Target, a death domain-containing protein from Ciona: MQEYVLIKMLRYAATKCPEDDFERICQKFKINGDDVTTIMSQEGKSFRDRLFKLFTIWRERQPVAPDVVQQKFIHAIDLVDLPRLVSQLRAITTYTKATRL

Starting binder, a nanobody (VHH): QVQLVESGGGSVQAGGSLRLSCAASGRTSSNFDMAWFRQAPGKERENVAVIRWISKKTYYAESVKGRFTISRDNAKNTVYLQMNSLKPEDTAVYYCAAAPKWTFGFTEPENYDYWGQGTQVTVSS

Folding the sequences together gives this model.
Amino acid sequence: MQEYVLIKMLRYAATKCPEDDFERICQKFKINGDDVTTIMSQEGKSFRDRLFKLFTIWRERQPVAPDVVQQKFIHAIDLVDLPRLVSQLRAITTYTKATRL
Amino acid sequence: QVQLVESGGGSVQAGGSLRLSCAASGRTSSNFDMAWFRQAPGKERENVAVIRWISKKTYYAESVKGRFTISRDNAKNTVYLQMNSLKPEDTAVYYCAAAPKWTFGFTEPENYDYWGQGTQVTVSS
């Protein structure tokens, strides 16, 4: 339920993050250089699909509840300095919370 | 394995321009960070420019910013260094380097696995 929303946020962000910001993304998410080498070298995958995989690896390393991970993800995107994306991610969490009980 | 061969070096007067080329052969890939380093006599090898393979961003040493441009032609497996407004201080052997592993330390020579033989650039006053 909340995990579904989180995966949706990761996918959306992977679609919207510019390639130009890739180094800053890896820095602020503290993504391991070996994971970058392995995932980003995959042939036949788009940049967006590969970035989504990196975000899922980051997600798997967060030992907290999905709603806490949602806020950690938004915070990391904010540190990358993508304010429009931050607003869009917050809207996903707010809208989904308002329509589910 | 990857082999890198530099060309385009030579002697020019201060204020002149040169274009260096680095042709890659063997198991070539667009998935390498590519860099130019230089070494003047009696000095440590230093990074001059980098082009990153994922972001495609370019980075330059402060001493060459605005004068040098790194670029890459993946169809030709070739990396270029356009050097404008050359100064005597730019005199060095220039090396092309390639890193198959992604790292934040992309200006450190230790992180580059493949190196060319070097090409001499001499700038006279």
């Amino acid at each position: 339920m909340q995990e579904y929303v989180l995966i949706k946020m990761l996918r959306y962000a992977a679609t919207k993050c510019p390639e130009d910001d890739f180094e800053r993304i890896c820095q602020k998410f503290k993504i391991n250089g070996d994971d970058v080498t392995t995932i980003m070298s995959q042939e036949g995958k788009s940049f967006r699909d590969r970035l989504f995989k990196l975000f899922t690896i980051w997600r798997e390393r967060q030992p907290v509840a999905p709603d806490v991970v949602q806020q950690k993800f938004i915070h990391a995107i904010d540190l990358v300095d993508l304010p429009r994306l931050v607003s869009q991610l917050r809207a996903i969490t707010t809208y989904t919370k308002a329509t589910r009980l | 394995q990857v082999q890198l061969v530099e060309s385009g070096g030579g002697s020019v007067q201060a204020g002149g321009s040169l274009r260096l080329s680095c042709a890659a052969s063997g198991r070539t890939s667009s998935n390498f960070d590519m860099a130019w380093f230089r070494q003047a006599p009696g000095k440590e090898r230093e990074n001059v420019a980098v082009i990153r393979w994922i972001s495609k961003k370019t980075y330059y040493a402060e001493s060459v910013k605005g004068r040098f441009t790194i670029s890459r032609d993946n169809a030709k497996n070739t990396v270029y260094l356009q050097m404008n407004s050359l100064k005597p201080e730019d005199t060095a052997v220039y090396y092309c380097a390639a890193a198959p592993k992604w790292t934040f330390g992309f200006t450190e020579p230790e992180n580059y696995d493949y190196w060319g033989q070097g090409t001499q650039v001499t700038v006279s006053s």

The site is mostly helical. It includes the acidic target residues E19, D20 and E23, the nonpolar F22, C26, V36, M40 and F47, and nearby Q27, G33, T37 and S41. Target loops contribute K30, I31 and E43. Residues are numbered sequentially along each chain, not by an antibody scheme, and every replacement is in the binder. All structures and binding effects here come from computer prediction, not laboratory measurement.

## Candidate 1: K57G and F104R

K57, in CDR2, lies against target D20 and hydrogen-bonds to its backbone, close to the like-charged target R24. F104, in CDR3, rests on target C26 and Q27. With both replaced, the nanobody is predicted to bind far worse than the starting design, which remains the current lead. No reliable bound arrangement emerges. Glycine removes a side chain and arginine puts charge in place of a ring, so either could be responsible.

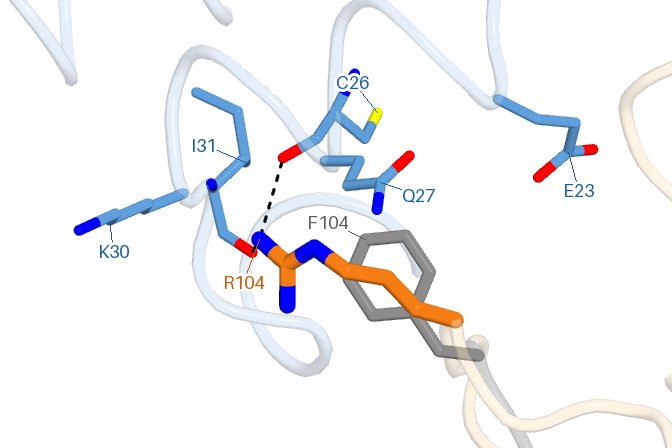
F104R is shown near target C26 and Q27, with the old side chain gray, the new one orange and target residues blue. In every panel, a dashed line is a polar contact in that particular model; the text goes by what most predictions agree on, which may be fewer bonds.

## Candidate 2: N31L

N31, in CDR1, only grazes target S41 and E43. The leucine variant is predicted to bind better and becomes the current lead. L31 makes no lasting target contact, but its neighbor F32 now lies against target T37 and M40, while binder W53 loses contact with M40. The benefit is probably indirect, through the positioning of CDR1.

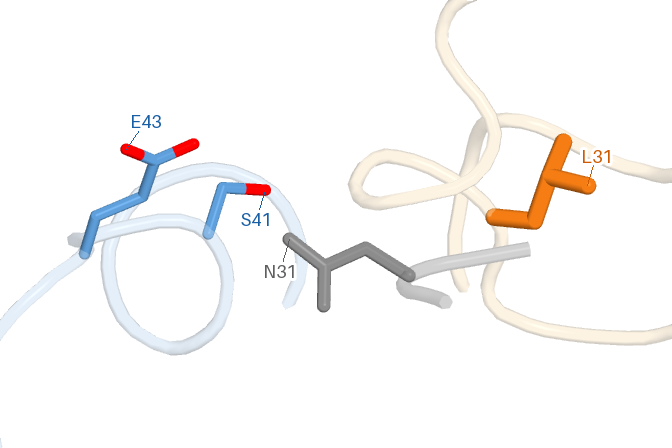
N31L is shown beside target S41 and E43.

## Candidate 3: W102Y

W102, in CDR3, covers target F22, E23, C26 and V36, and its backbone hydrogen-bonds to target T37. Tyrosine here is predicted to bind far worse, and the model cannot place the binder with confidence. The smaller, more polar ring may fit this largely nonpolar patch less well.

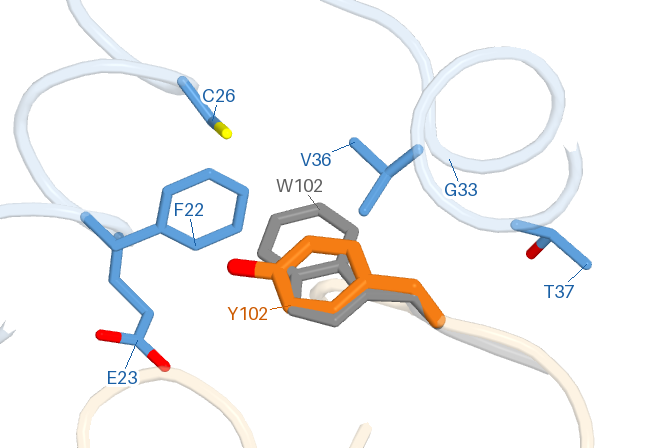
W102Y is shown among target F22, C26, V36 and T37.

## Candidate 4: F104P

This replacement exchanges the ring lying on target C26 and Q27 for proline. Predicted binding is far worse, with no dependable model of the complex. Proline lacks the reach of phenylalanine and restricts the backbone, and either property could unsettle CDR3.

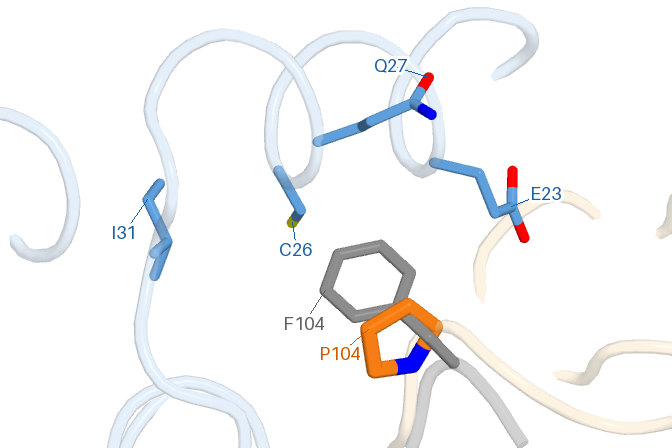
F104P is shown near target C26 and Q27.

## Candidate 5: K56R and W102Y

K56, in CDR2, forms a salt bridge with target E19, while W102 covers the patch around target F22 and V36. The pair is predicted to bind far worse, and its placement is uncertain. Because W102Y alone does the same, the result says little about K56R.

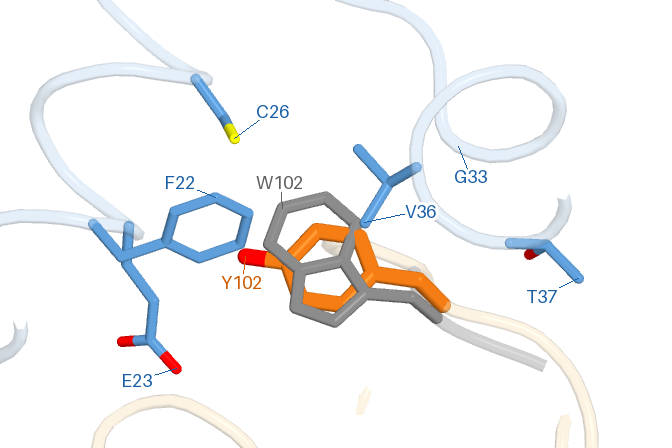
W102Y is shown near target F22, E23, C26 and V36.

## Candidate 6: W102Y and F104N

Both CDR3 rings that meet target C26 change together, W102 beside target F22 and F104 beside target Q27. This candidate, too, is predicted to bind far worse and finds no convincing position. Reduced nonpolar surface is a plausible cause, but the effect of F104N cannot be separated from that of W102Y.

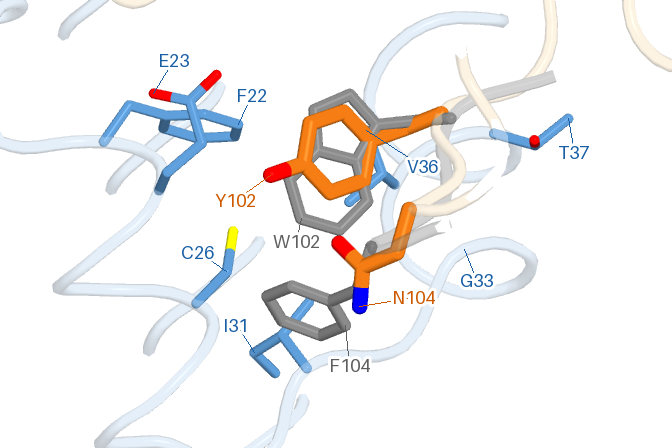
W102Y and F104N are shown with target F22, C26, I31 and V36.

## Candidate 7: F104Y

This replacement adds a hydroxyl to the ring on target C26 and Q27. The model predicts better binding, and the current lead now carries N31L and F104Y. Y104 keeps the old contacts and also hydrogen-bonds to the target backbone at C26 and I31. Tyrosine probably suits this spot because its ring covers the helix while its tip reaches exposed backbone groups.

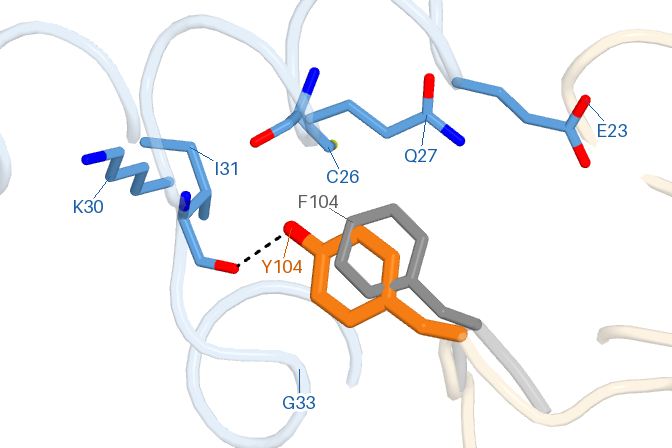
F104Y is shown with target C26, Q27 and I31.

## Candidate 8: F32H and Y104W

F32 lies against target T37 and M40, and Y104 supplies both ring contact and backbone hydrogen bonds around target C26. Replacing them is predicted to make binding far worse, leaving no trustworthy complex. Histidine is more polar than phenylalanine, and tryptophan is bulkier than tyrosine and lacks its hydroxyl. Either change, or both, may matter.

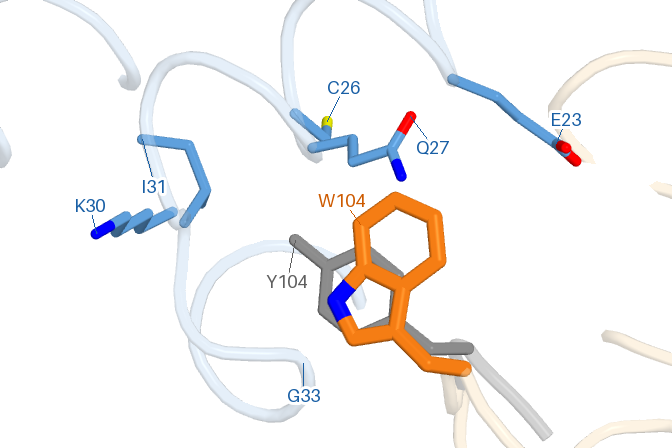
Y104W is shown near target C26, Q27 and I31.

## Candidate 9: W53L and K56R

In the current lead, W53 has no persistent target contact and K56 only brushes target E19. The double replacement is predicted to bind better, so both changes join N31L and F104Y in the current lead. L53 stays clear of the target, whereas R56 forms salt bridges with target E19 and D20. Arginine's broad charged group seems well suited to adjacent acids, although W53L may also contribute.

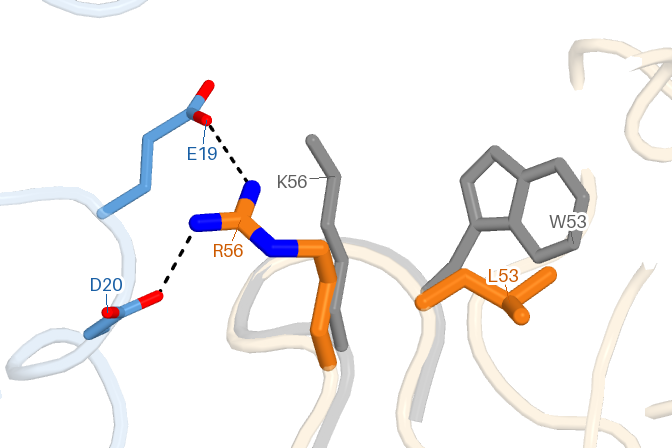
K56R and W53L are shown with target E19 and D20.

## Candidate 10: F32Y

Here a hydroxyl is added to the CDR1 ring resting on target T37 and M40. The candidate is predicted to bind worse. Y32 retains those contacts and hydrogen-bonds to the target backbone at T37 and S41, while binder Y59 gains a hydrogen bond to target E23. The contacts do not explain the decline, which shows that added hydrogen bonds need not improve a prediction.

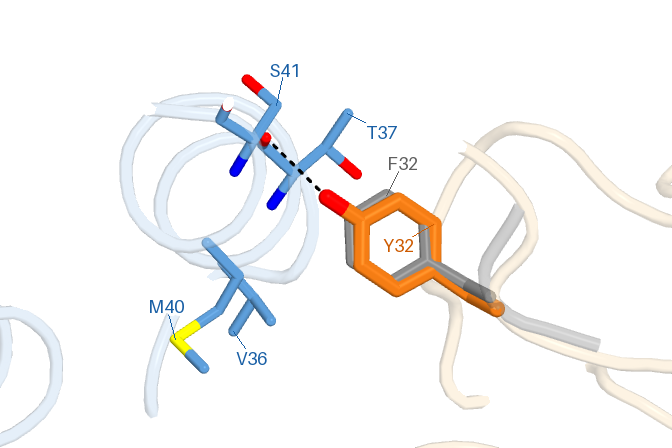
F32Y is shown beside target T37, M40 and S41.

## Candidate 11: Y104Q

Y104 touches target C26 and Q27 and bonds to the backbone of target C26 and I31. With glutamine in its place, the nanobody is predicted to bind far worse. Q104 holds no stable target contact, though binder Y59 gains a hydrogen bond to target E23. A flexible polar side chain apparently cannot substitute for a hydroxyl positioned by a rigid ring.

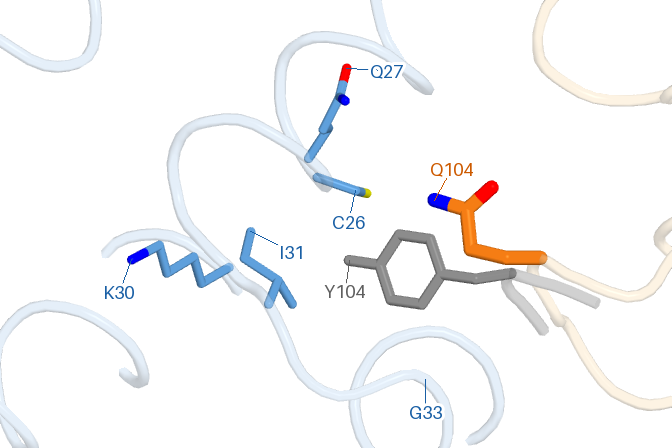
Y104Q is shown near target C26, Q27 and I31.

## Candidate 12: F32I and Y59L

F32 contacts target T37 and M40, while Y59, in CDR2, has only a glancing contact with target E23. The prediction is for far worse binding, without a credible bound structure. Losing the flat ring at position 32 may be the cause, but Y59L is not tested separately.

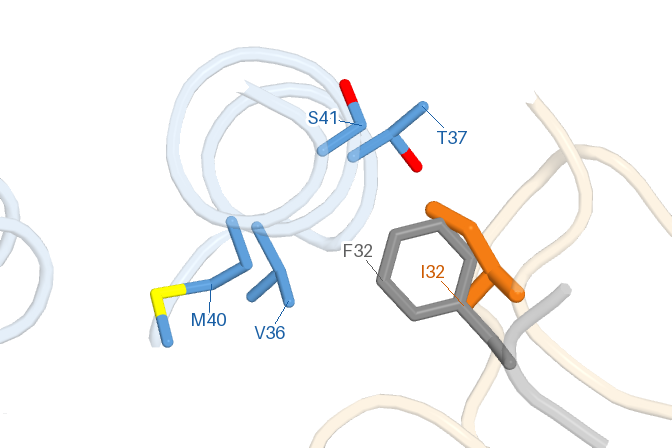
F32I is shown near target V36, T37 and M40.

## Candidate 13: I54V and Y104F

I54, in CDR2, nestles against target F22, M40 and F47, and Y104 hydrogen-bonds to the target backbone. Trimming both is predicted to leave binding far worse. V54 no longer reaches target M40, and F104 keeps its ring contacts but loses the hydrogen bonds. Binder K57 and W102 gain contacts with target D20 and E23, respectively, without making up the difference. Candidate 7 suggests that the missing hydroxyl explains part of the loss, and the shorter valine may add to it.

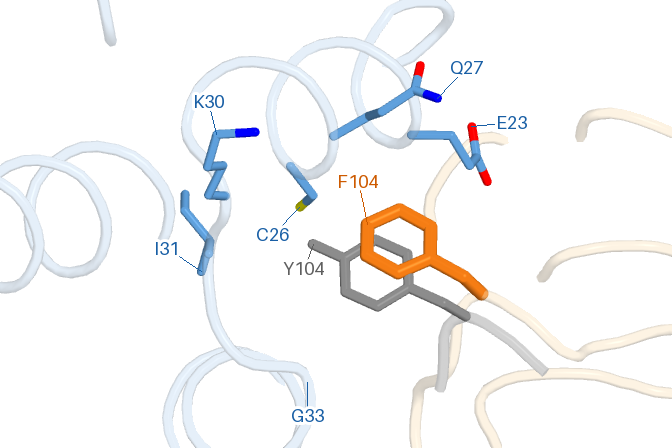
Y104F is shown with target C26, Q27 and I31.

## Candidate 14: R52M and R56Q

In CDR2, R52 lies against target E23 and forms a salt bridge with it, while R56 pairs with target E19 and D20. The neutral replacements are predicted to bind far worse, and the model settles on no clear placement. Positive charge facing these acids probably matters, though the share of each arginine is unknown.

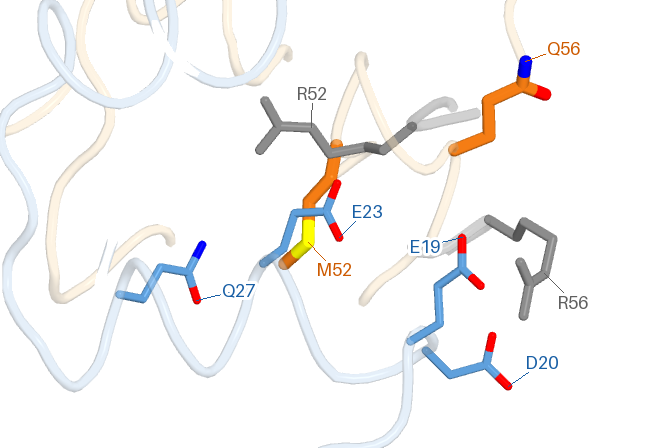
R52M and R56Q are shown near target E19, D20 and E23.

## Candidate 15: S55R

S55, in CDR2, touches target E23 and hydrogen-bonds to it. An arginine at this position is predicted to bind far worse. R55 leaves E23 to lie against target E19 and form a salt bridge, while R56 loses its own bridge to E19. Binder K101 also loses contact with target T37, and Y59 gains a hydrogen bond to target E23. The extra charge seems to compete with its neighbor while giving up serine's close fit.

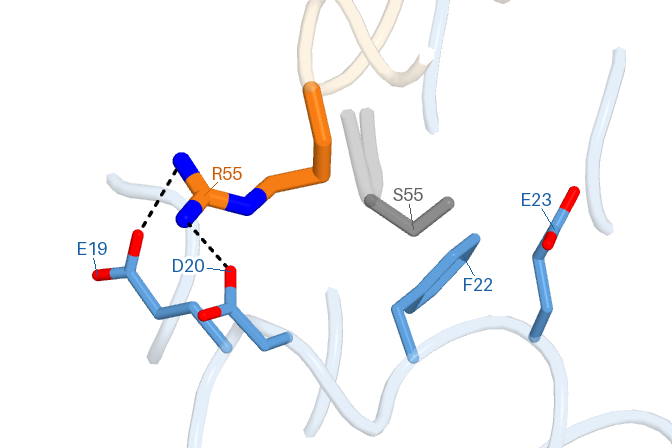
S55R is shown beside target E19, D20 and E23.

## Candidate 16: W102Y

In the current lead, W102 covers target F22, C26, G33 and V36, with its backbone bonded to target T37. On this background, tyrosine is predicted to bind worse. Y102 keeps most of these contacts and both touches and hydrogen-bonds to target E23, but it loses target G33. Binder F32 gains target V36, while K101 loses target T37 and Y104 loses target Q27. The setback is milder than in candidate 3, yet both suggest that the broader tryptophan seats CDR3 better.

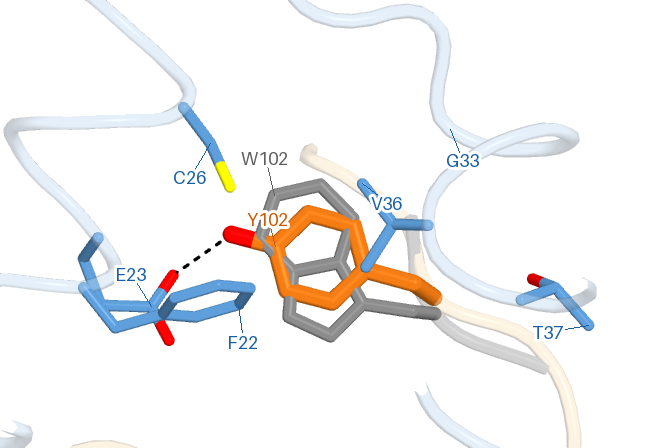
W102Y is shown with target F22, E23, G33 and V36.

## Candidate 17: S55N

The serine bonded to target E23 becomes a somewhat larger polar residue. Binding is predicted to be worse. N55 instead contacts target E19 and hydrogen-bonds to its backbone, and R56 again loses its salt bridge to E19. As with S55R, a longer side chain appears to abandon E23 and crowd its neighbor.

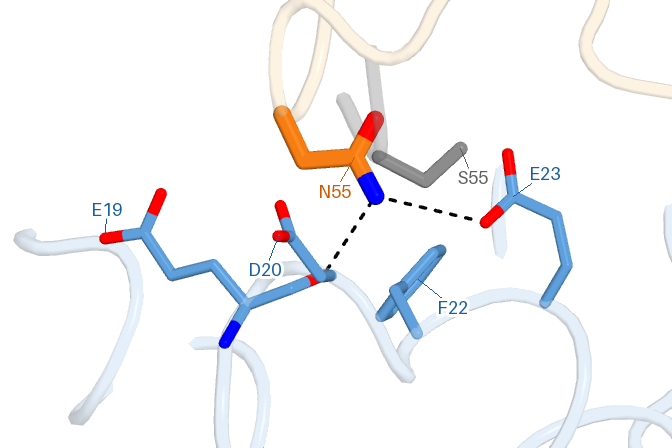
S55N is shown near target E19 and E23.

## Candidate 18: F32L

The ring against target T37 and M40 gives way to a branched nonpolar side chain. The leucine variant is predicted to bind worse. L32 only skims target T37, M40 and S41. Binder K101 loses target T37, while K57 gains contact with target D20. Being nonpolar is apparently not enough here, and phenylalanine's shape and reach seem to count.

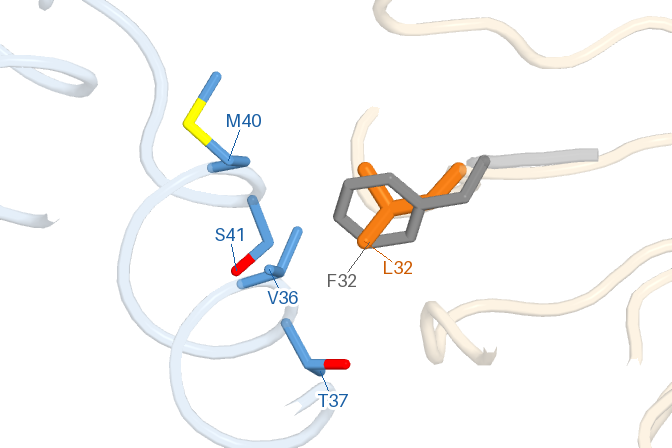
F32L is shown beside target T37, M40 and S41.

## The final design

The best design is candidate 9, which carries N31L, W53L, K56R and F104Y. It is predicted to bind far better than the starting nanobody, and its interface is modelled with confidence.

Final sequence: QVQLVESGGGSVQAGGSLRLSCAASGRTSSLFDMAWFRQAPGKERENVAVIRLISRKTYYAESVKGRFTISRDNAKNTVYLQMNSLKPEDTAVYYCAAAPKWTYGFTEPENYDYWGQGTQVTVSS

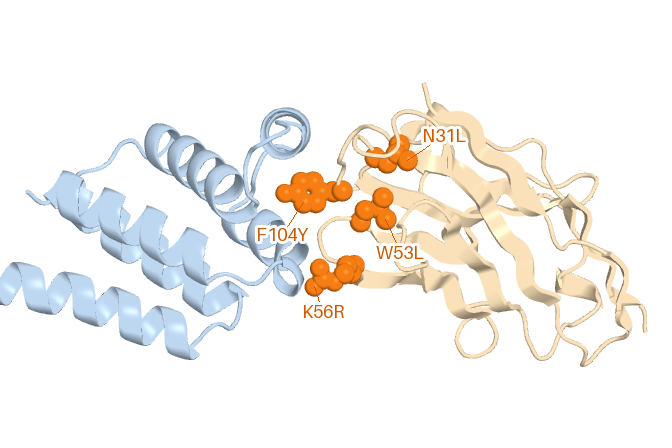
The final complex is shown with the target pale blue, the binder pale orange and the side chains that differ from the start as orange spheres.

## What the target wants

The predictions favor large nonpolar side chains over the target's hydrophobic surface: W102 across target F22, C26, G33 and V36, I54 against target F22, M40 and F47, and F32 on target T37 and M40. Binder K101 also touches T37. At position 104 they favor tyrosine, whose ring covers target C26 and Q27 while its hydroxyl reaches the target backbone. Leucine at position 31 seems to help indirectly.

Facing the target's acids, the favored arrangement is R52 at E23 and R56 at E19 and D20, with the small S55 between them bonding to E23. The evidence for each arginine, for I54 and for L53 comes only from combined replacements.

The predictions argue against shrinking W102 to tyrosine, removing the ring at position 104, exchanging F32 for tyrosine or leucine, enlarging S55, or neutralizing both arginines. A new hydrogen bond or salt bridge appears most useful when it leaves the neighboring contacts intact.